Nanobody variants against a Halobacillus acylphosphatase

The target is acylphosphatase from Halobacillus.

Target sequence: MPRKHLVFHGRVQGVGFRATAQSLAKQHSLTGWVKNKEDGTVELEAEGDDQALQSFYEEIKDGPSPFIKIETIDEQHYEDEKGHRKFKVLY

Starting nanobody sequence: QLQLVESGGGLVQAGGSMRLSCAASGSISGYIMGWHRQAPGKQRELVAAIIGSFTLYDDSVKGRFTISRDNTKNTVYLQMNSLKVEDTAVYYCARYPPFRSTPDYWGQGTQVTVSS

Folding the sequences together gives this model.
Amino acid sequence: MPRKHLVFHGRVQGVGFRATAQSLAKQHSLTGWVKNKEDGTVELEAEGDDQALQSFYEEIKDGPSPFIKIETIDEQHYEDEKGHRKFKVLY
Amino acid sequence: QLQLVESGGGLVQAGGSMRLSCAASGSISGYIMGWHRQAPGKQRELVAAIIGSFTLYDDSVKGRFTISRDNTKNTVYLQMNSLKVEDTAVYYCARYPPFRSTPDYWGQGTQVTVSS
């Protein structure tokens, strides 16, 4: 299964982003994780069907609430999986 | 269908205060609610948003405007203090669906005119 690694820049910490991303990823049956980084960004990795990954990416890029403002996304796409079984919020 | 009805708009002198109300025809509990405004010749812009105890304000209104809600009355408020001529706009109440930054319900709007 394909895998995406994303780093989100903008108003992304302290605005419910990790909980929102987790809920949205579960809706798309994606596994992986999301965490805050010390530099103020949010890091996320998701595994699943290629079409589900693309739909998730488009929805999250469009801003999944008015509290979240994504300015840029650093995206890397991988064809190999790490075998995540859930979508977790890491601390 | 949810209906949103704004009230409280009108003419006010610069430096004055005004309170807008938005009555909803159904429960707004658990939804993000917002106030938007559209000045003549400009795009509609988000002014303030609220969910639970969390609020967000446009930088141009921070410290002057306060959004609040009363879930028992299904009503959202916008308290506007220290009004400026540039606050002149039609103010719209809005509700956001889950996982979206674009509202799915809008009120009809209420005109706020700030005179110098």
């Amino acid at each position: 299964m394909p895998r995406k690694h994303l780093v989100f820049h903008g108003r992304v910490q302290g605005v419910g982003f990790r909980a929102t991303a987790q809920s949205l990823a579960k809706q798309h049956s994606l596994t992986g994780w999301v965490k805050n980084k010390e530099d103020g960004t949010v890091e996320l990795e998701a595994e699943g069907d290629d079409q589900a990954l693309q739909s998730f990416y488009e929805e999250i890029k469009d801003g999944p609430s008015p509290f979240i403002k994504i300015e840029t996304i650093d995206e890397q796409h991988y064809e190999d999986e790490k075998g995540h079984r859930k979508f977790k919020v890491l601390y | 269908q949810l209906q949103l009805v704004e009230s409280g708009g009108g003419l006010v002198q610069a430096g004055g205060s005004m309170r807008l109300s938005c009555a909803a025809s159904g429960s707004i509990s658990g939804y993000i609610m917002g106030w938007h405004r559209q000045a003549p010749g400009k795009q509609r812009e988000l002014v303030a948003a609220i969910i639970g105890s969390f609020t967000l304000y446009d930088d141009s209104v921070k410290g002057r405007f306060t959004i609040s809600r009363d879930n028992t009355k299904n009503t959202v408020y916008l308290q506007m203090n220290s009004l400026k001529v540039e606050d002149t706009a039609v103010y719209y109440c809005a509700r956001y669906p889950p996982f979206r930054s674009t509202p799915d319900y809008w009120g009809q709007g209420t005109q706020v005119t700030v005179s110098s």

All structures and outcomes described here come from computational prediction, and none has been measured.

Design 1 introduces I50L into the starting nanobody, which serves as the first template, meaning the best design so far. After this mutation, the predicted affinity for the target is lower. Binder I50, in CDR2, only grazes target F67, and the variant cannot be placed on the target with confidence. So marginal a contact does not explain the loss. The template keeps I50.

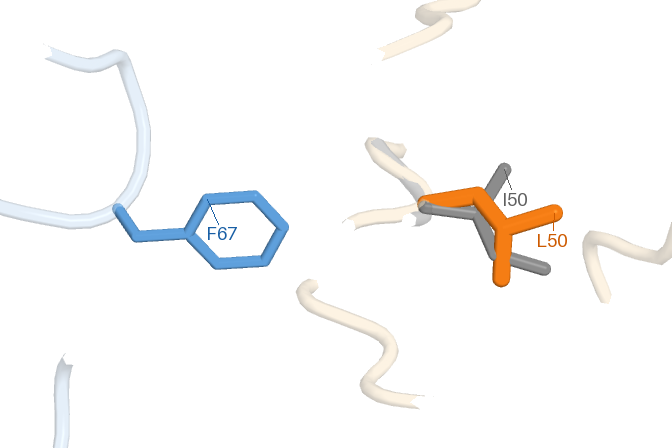
I50L near target F67, with the variant laid onto the earlier design's pose, the old side chain in gray, the new one in orange and the target in blue. Throughout, dashed lines are the polar contacts of just the one model drawn; only those that persist from model to model count as bonds in the text.

Design 2 carries S101N in CDR3, and its modelled binding improves. Binder S101 hydrogen-bonds to the backbone of target D62 and G63 and rests against target S65. N101 keeps these interactions, although a main-chain to main-chain bond with G63 disappears. The contacts do not show a clear source for the gain, but the asparagine amide may meet the exposed backbone with better geometry than the shorter serine hydroxyl. This design becomes the template.

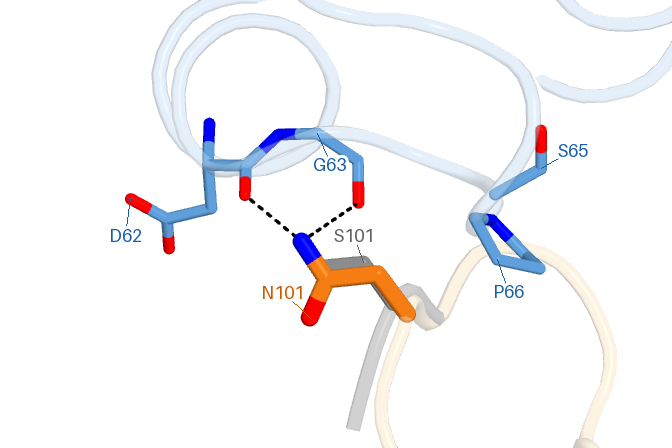
S101N with target D62, G63, S65 and P66.

Design 3 is R100K; relative to the template, predicted binding improves. Both arginine and lysine at this CDR3 position bond through their main chain to the backbone of target P64. That contact and the positive charge are unchanged, so the reason for the gain is not evident. K100 joins N101 in the template.

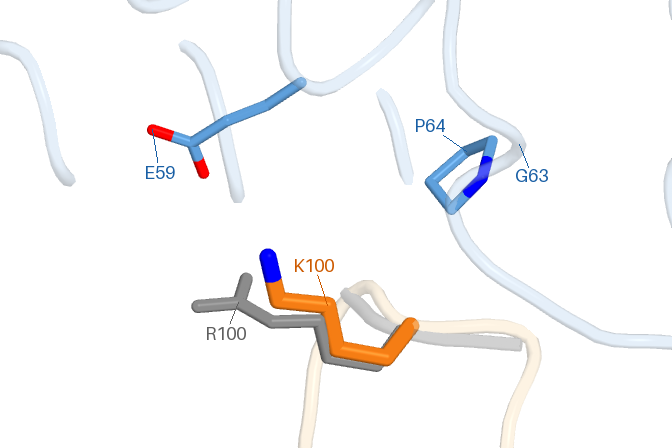
R100K with target E59, G63 and P64.

In design 4 the binder takes on F99G, and the computed result is a large loss of binding. The ring of F99, in CDR3, lies against T20, S23 and L24 on a target helix. With glycine, no reliable binding arrangement emerges. Removing the side chain probably costs the nonpolar packing on this helix and may also loosen the loop that presents binder K100 and N101. The mutation is not kept.

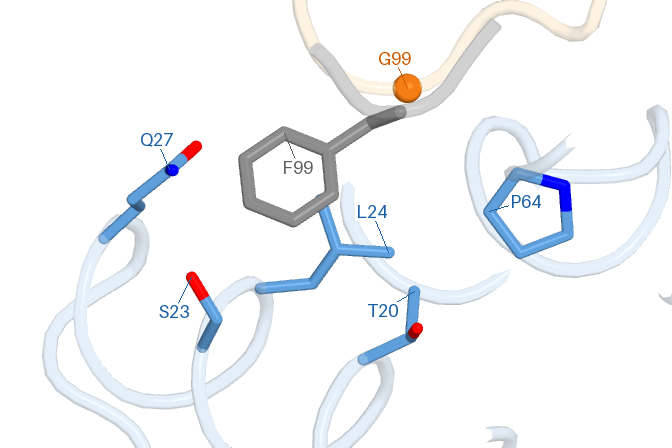
F99G with target T20, S23, L24, Q27 and P64.

Design 5, L56K+N101S, makes the nanobody a much poorer predicted binder than the template. Before the change, binder L56 in CDR2 contacts target F67, while N101 bonds to the backbone of target D62 and G63 and sits against S65 and P66. The variant's position on the target is uncertain. N101S undoes an earlier gain, and L56K puts a charge beside an aromatic ring where leucine offers a nonpolar surface. Both may contribute, but their effects cannot be separated, and neither is retained.

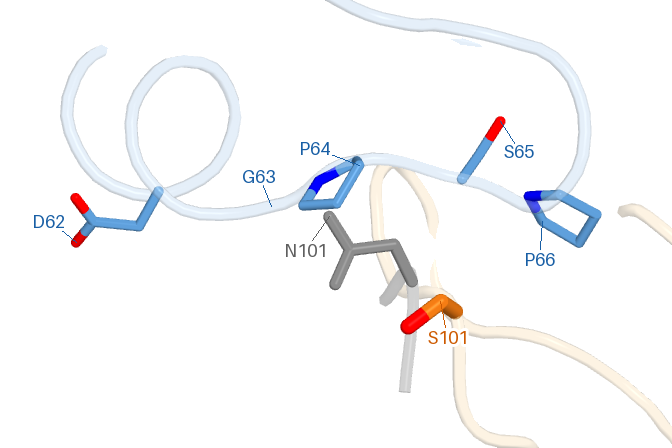
N101S with target D62, G63, P64, S65 and P66.

After N101Q, in design 6, the expected affinity is much lower. Glutamine offers the same amide as asparagine, one methylene farther out. It touches target G63 and S65, but bonds to the backbone of target I68 instead of D62 and G63. The neighbouring main-chain bond between binder K100 and target P64 is also lost. Reach therefore seems to matter, with the longer side chain overshooting its partners and disturbing the loop. N101 stays.

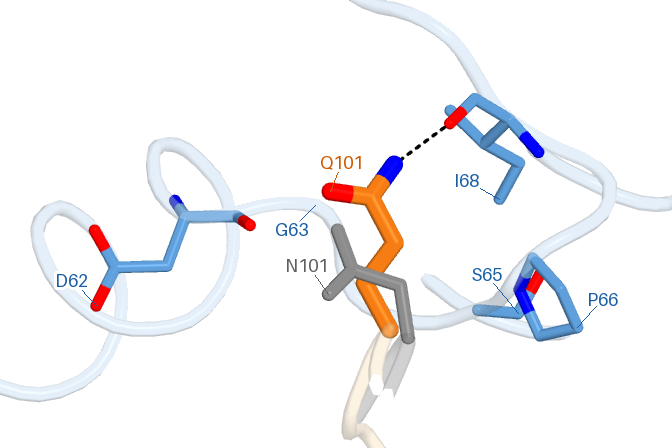
N101Q with target D62, G63, S65, P66 and I68.

For design 7, the F99R+K100R variant, modelled binding deteriorates sharply. The template sets F99 against target T20, S23 and L24 and joins the K100 main chain to target P64, whereas the variant yields no dependable complex. K100R reverses a favorable mutation, and F99R replaces an aromatic ring with a flexible, charged group. This pair alone cannot apportion the loss, and the template is unchanged.

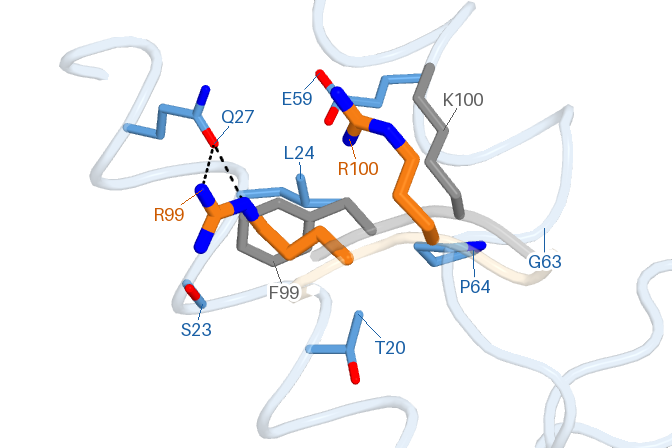
F99R+K100R with target T20, S23, L24, Q27, E59, G63 and P64.

Design 8 is F99R alone; against the template, computed binding falls steeply. Again the nanobody cannot be positioned reliably, so the arginine's contacts are unknown. The mutation is enough to cause a large loss without K100R, plausibly because a strongly hydrated guanidinium group is a poor substitute for a phenyl ring against target T20 and L24. The template retains F99.

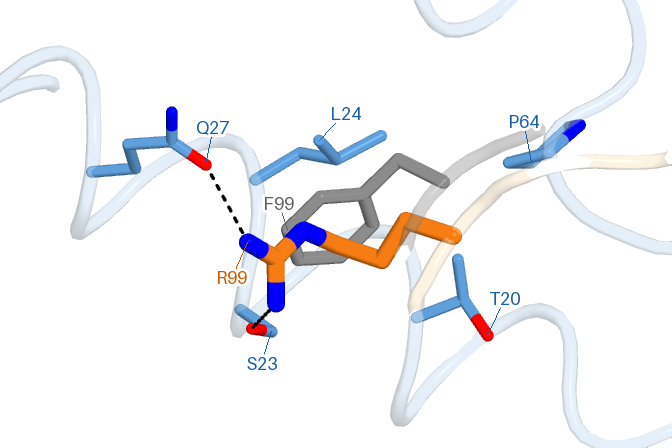
F99R with target T20, S23, L24, Q27 and P64.

Giving the binder F99Y+N101G, in design 9, results in a large predicted loss of binding. Y99 preserves the packing on target T20, S23 and L24 and also reaches Q27. G101 makes only a main-chain bond to target G63, giving up the bond to D62 and the contacts with S65 and P66. These changes point toward the glycine as the more damaging mutation, but a cost from the tyrosine hydroxyl cannot be excluded. Neither is carried forward.

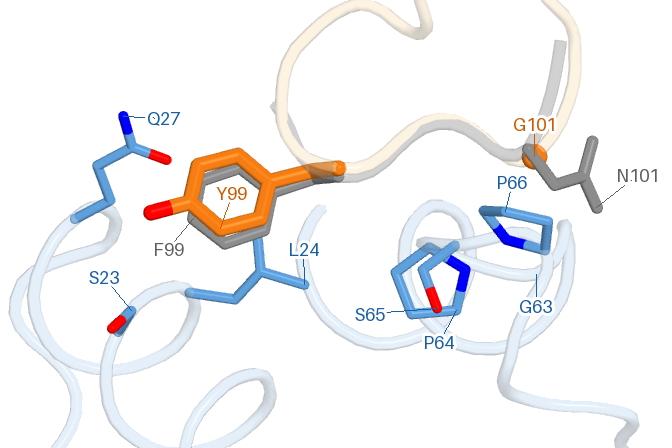
F99Y+N101G with target S23, L24, Q27, G63, P64, S65 and P66.

Relative to the template, I51M+F54L makes design 10 a better predicted binder. Both positions lie in CDR2. M51 lies against target F67, as isoleucine does, while position 54 trades a contact with target G16 for contacts with V15 and F67. Leucine may fit these hydrophobic side chains better than a rigid ring does, although the gain can be assigned only to the pair. Both mutations enter the template.

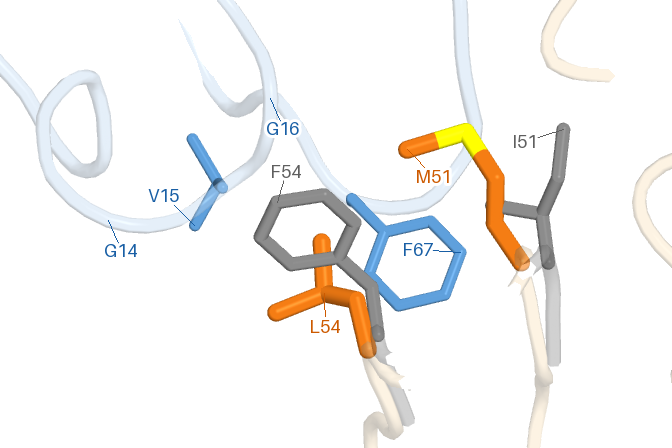
I51M+F54L with target G14, V15, G16 and F67.

After N101Y, in design 11, the computed affinity is much lower. Tyrosine leans on target D62, G63 and S65 but lacks the hydrogen bonds that asparagine makes to the D62 and G63 backbone. As with glutamine, binder K100 also loses its bond to target P64. A bulky ring apparently keeps CDR3 from seating closely on this stretch of backbone. The mutation is dropped.

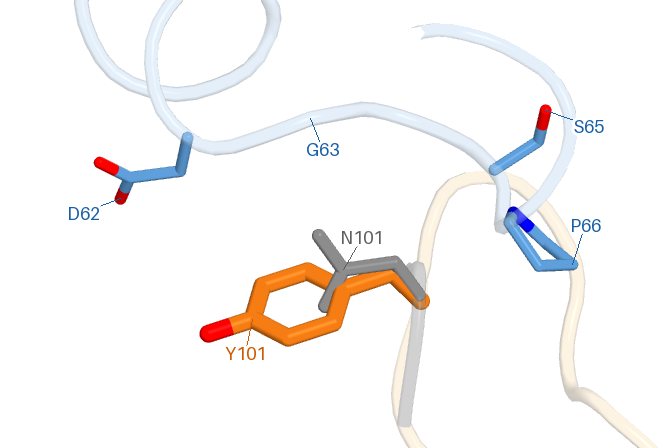
N101Y with target D62, G63, S65 and P66.

For design 12, F99T+N101H, binding is predicted to deteriorate greatly. The small T99 reaches only target L24, leaving T20 and S23 behind. H101 touches target D62, G63 and S65 and bonds to the backbone of G63, but no longer to that of D62. Binder K100 gains a salt bridge with target E59, which evidently does not compensate. Either mutation could account for much of the loss, and the template stands.

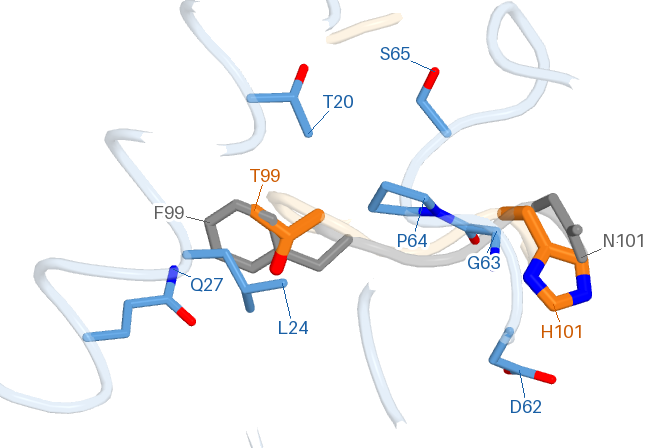
F99T+N101H with target T20, L24, Q27, D62, G63, P64 and S65.

Design 13 is M51L; relative to the template, modelled binding is about the same. Leucine contacts target F67 just as methionine does, suggesting that this position accepts aliphatic side chains of similar size and has no particular need for sulfur. With no clear gain, the template keeps M51.

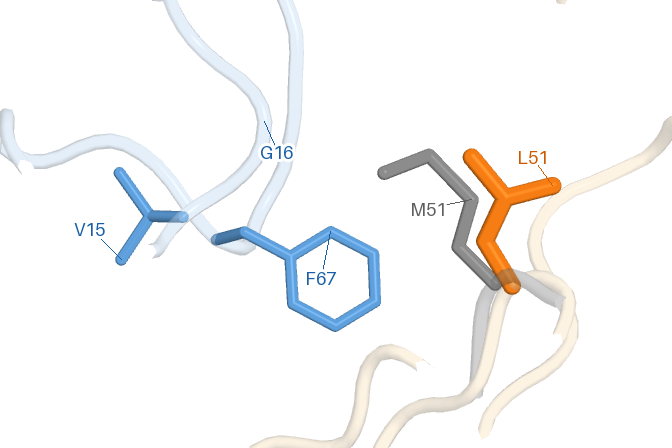
M51L with target V15, G16 and F67.

When the binder takes on L54V, in design 14, the expected result is a loss of binding. L54 spans target V15 and F67, while the shorter valine reaches only F67. Since both side chains are hydrophobic, the difference probably reflects reach toward V15, a contact that the original F54 also lacks. L54 is retained.

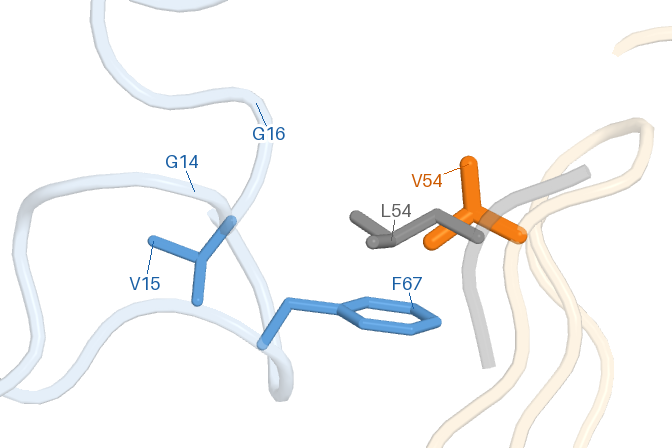
L54V with target G14, V15, G16 and F67.

In design 15, I50V makes the nanobody a roughly equivalent binder in the prediction. Valine, like isoleucine, only brushes target F67. Binder N101 loses its hydrogen bond to the backbone of target G63 at no evident cost, so that bond appears dispensable here. Valine shares the beta branching of isoleucine and leucine does not, which might explain why I50V and I50L fare differently. I50 remains in the template.

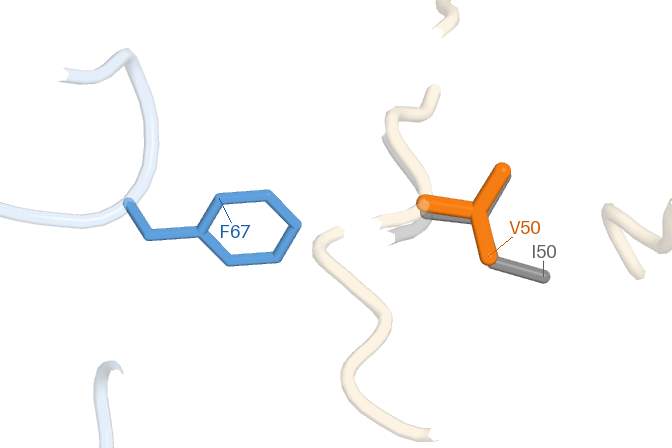
I50V with target F67.

Design 16 applies F99R to the template that now includes M51 and L54, and the predicted affinity is much lower. Here the arginine can be placed: it hydrogen-bonds to target S23 and Q27 and touches L24, but lacks the ring's packing against T20 and S23. Polar bonds on an exposed helix compete with water and apparently do not repay the lost aromatic contact. F99 is kept.

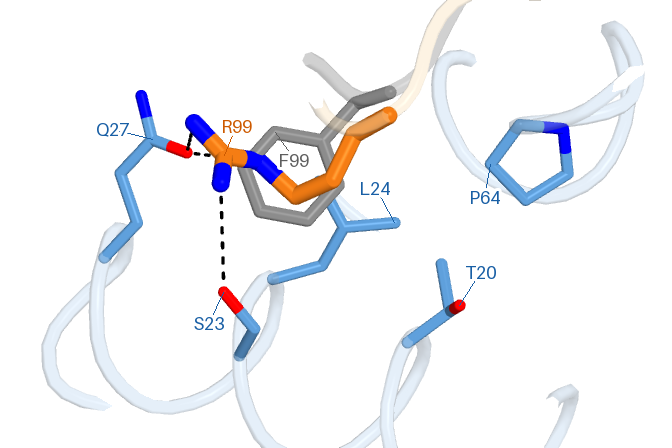
F99R with target T20, S23, L24, Q27 and P64.

The best of the series is design 10, which carries I51M+F54L+R100K+S101N. Its predicted binding is far better than that of the starting nanobody, and its interface is modelled with moderate confidence.

Final nanobody sequence: QLQLVESGGGLVQAGGSMRLSCAASGSISGYIMGWHRQAPGKQRELVAAIMGSLTLYDDSVKGRFTISRDNTKNTVYLQMNSLKVEDTAVYYCARYPPFKNTPDYWGQGTQVTVSS

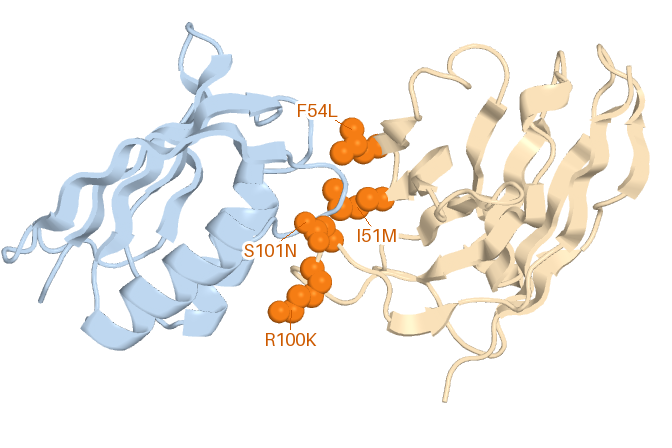
The whole final complex, with the target in pale blue, the binder in pale orange and the side chains that differ from the start as orange spheres.

The predictions favor a binder that surrounds target P66 and F67 with largely nonpolar side chains. Binder I32 in CDR1 touches both, Y96 in CDR3 covers P66, and A49, M51, L54 and L56 in CDR2 gather around F67. Methionine and leucine serve about equally at binder position 51, while position 54 does better with leucine, which also reaches target V15, than with valine. Position 50 prefers isoleucine or valine to leucine. A charge at position 56 is suspect, although it appears only alongside another mutation.

In CDR3, the predictions favor phenylalanine at position 99 against the target helix at T20, S23 and L24, and lysine over arginine at position 100, whose main chain bonds to target P64. Position 101 calls for a compact polar side chain that bonds to the target backbone around D62, with asparagine ahead of serine. The clearest choices to avoid are glycine or arginine at 99 and the larger glutamine or tyrosine at 101. Threonine or tyrosine at 99 and glycine or histidine at 101 occur only in paired mutations that fare poorly, so their individual costs remain uncertain.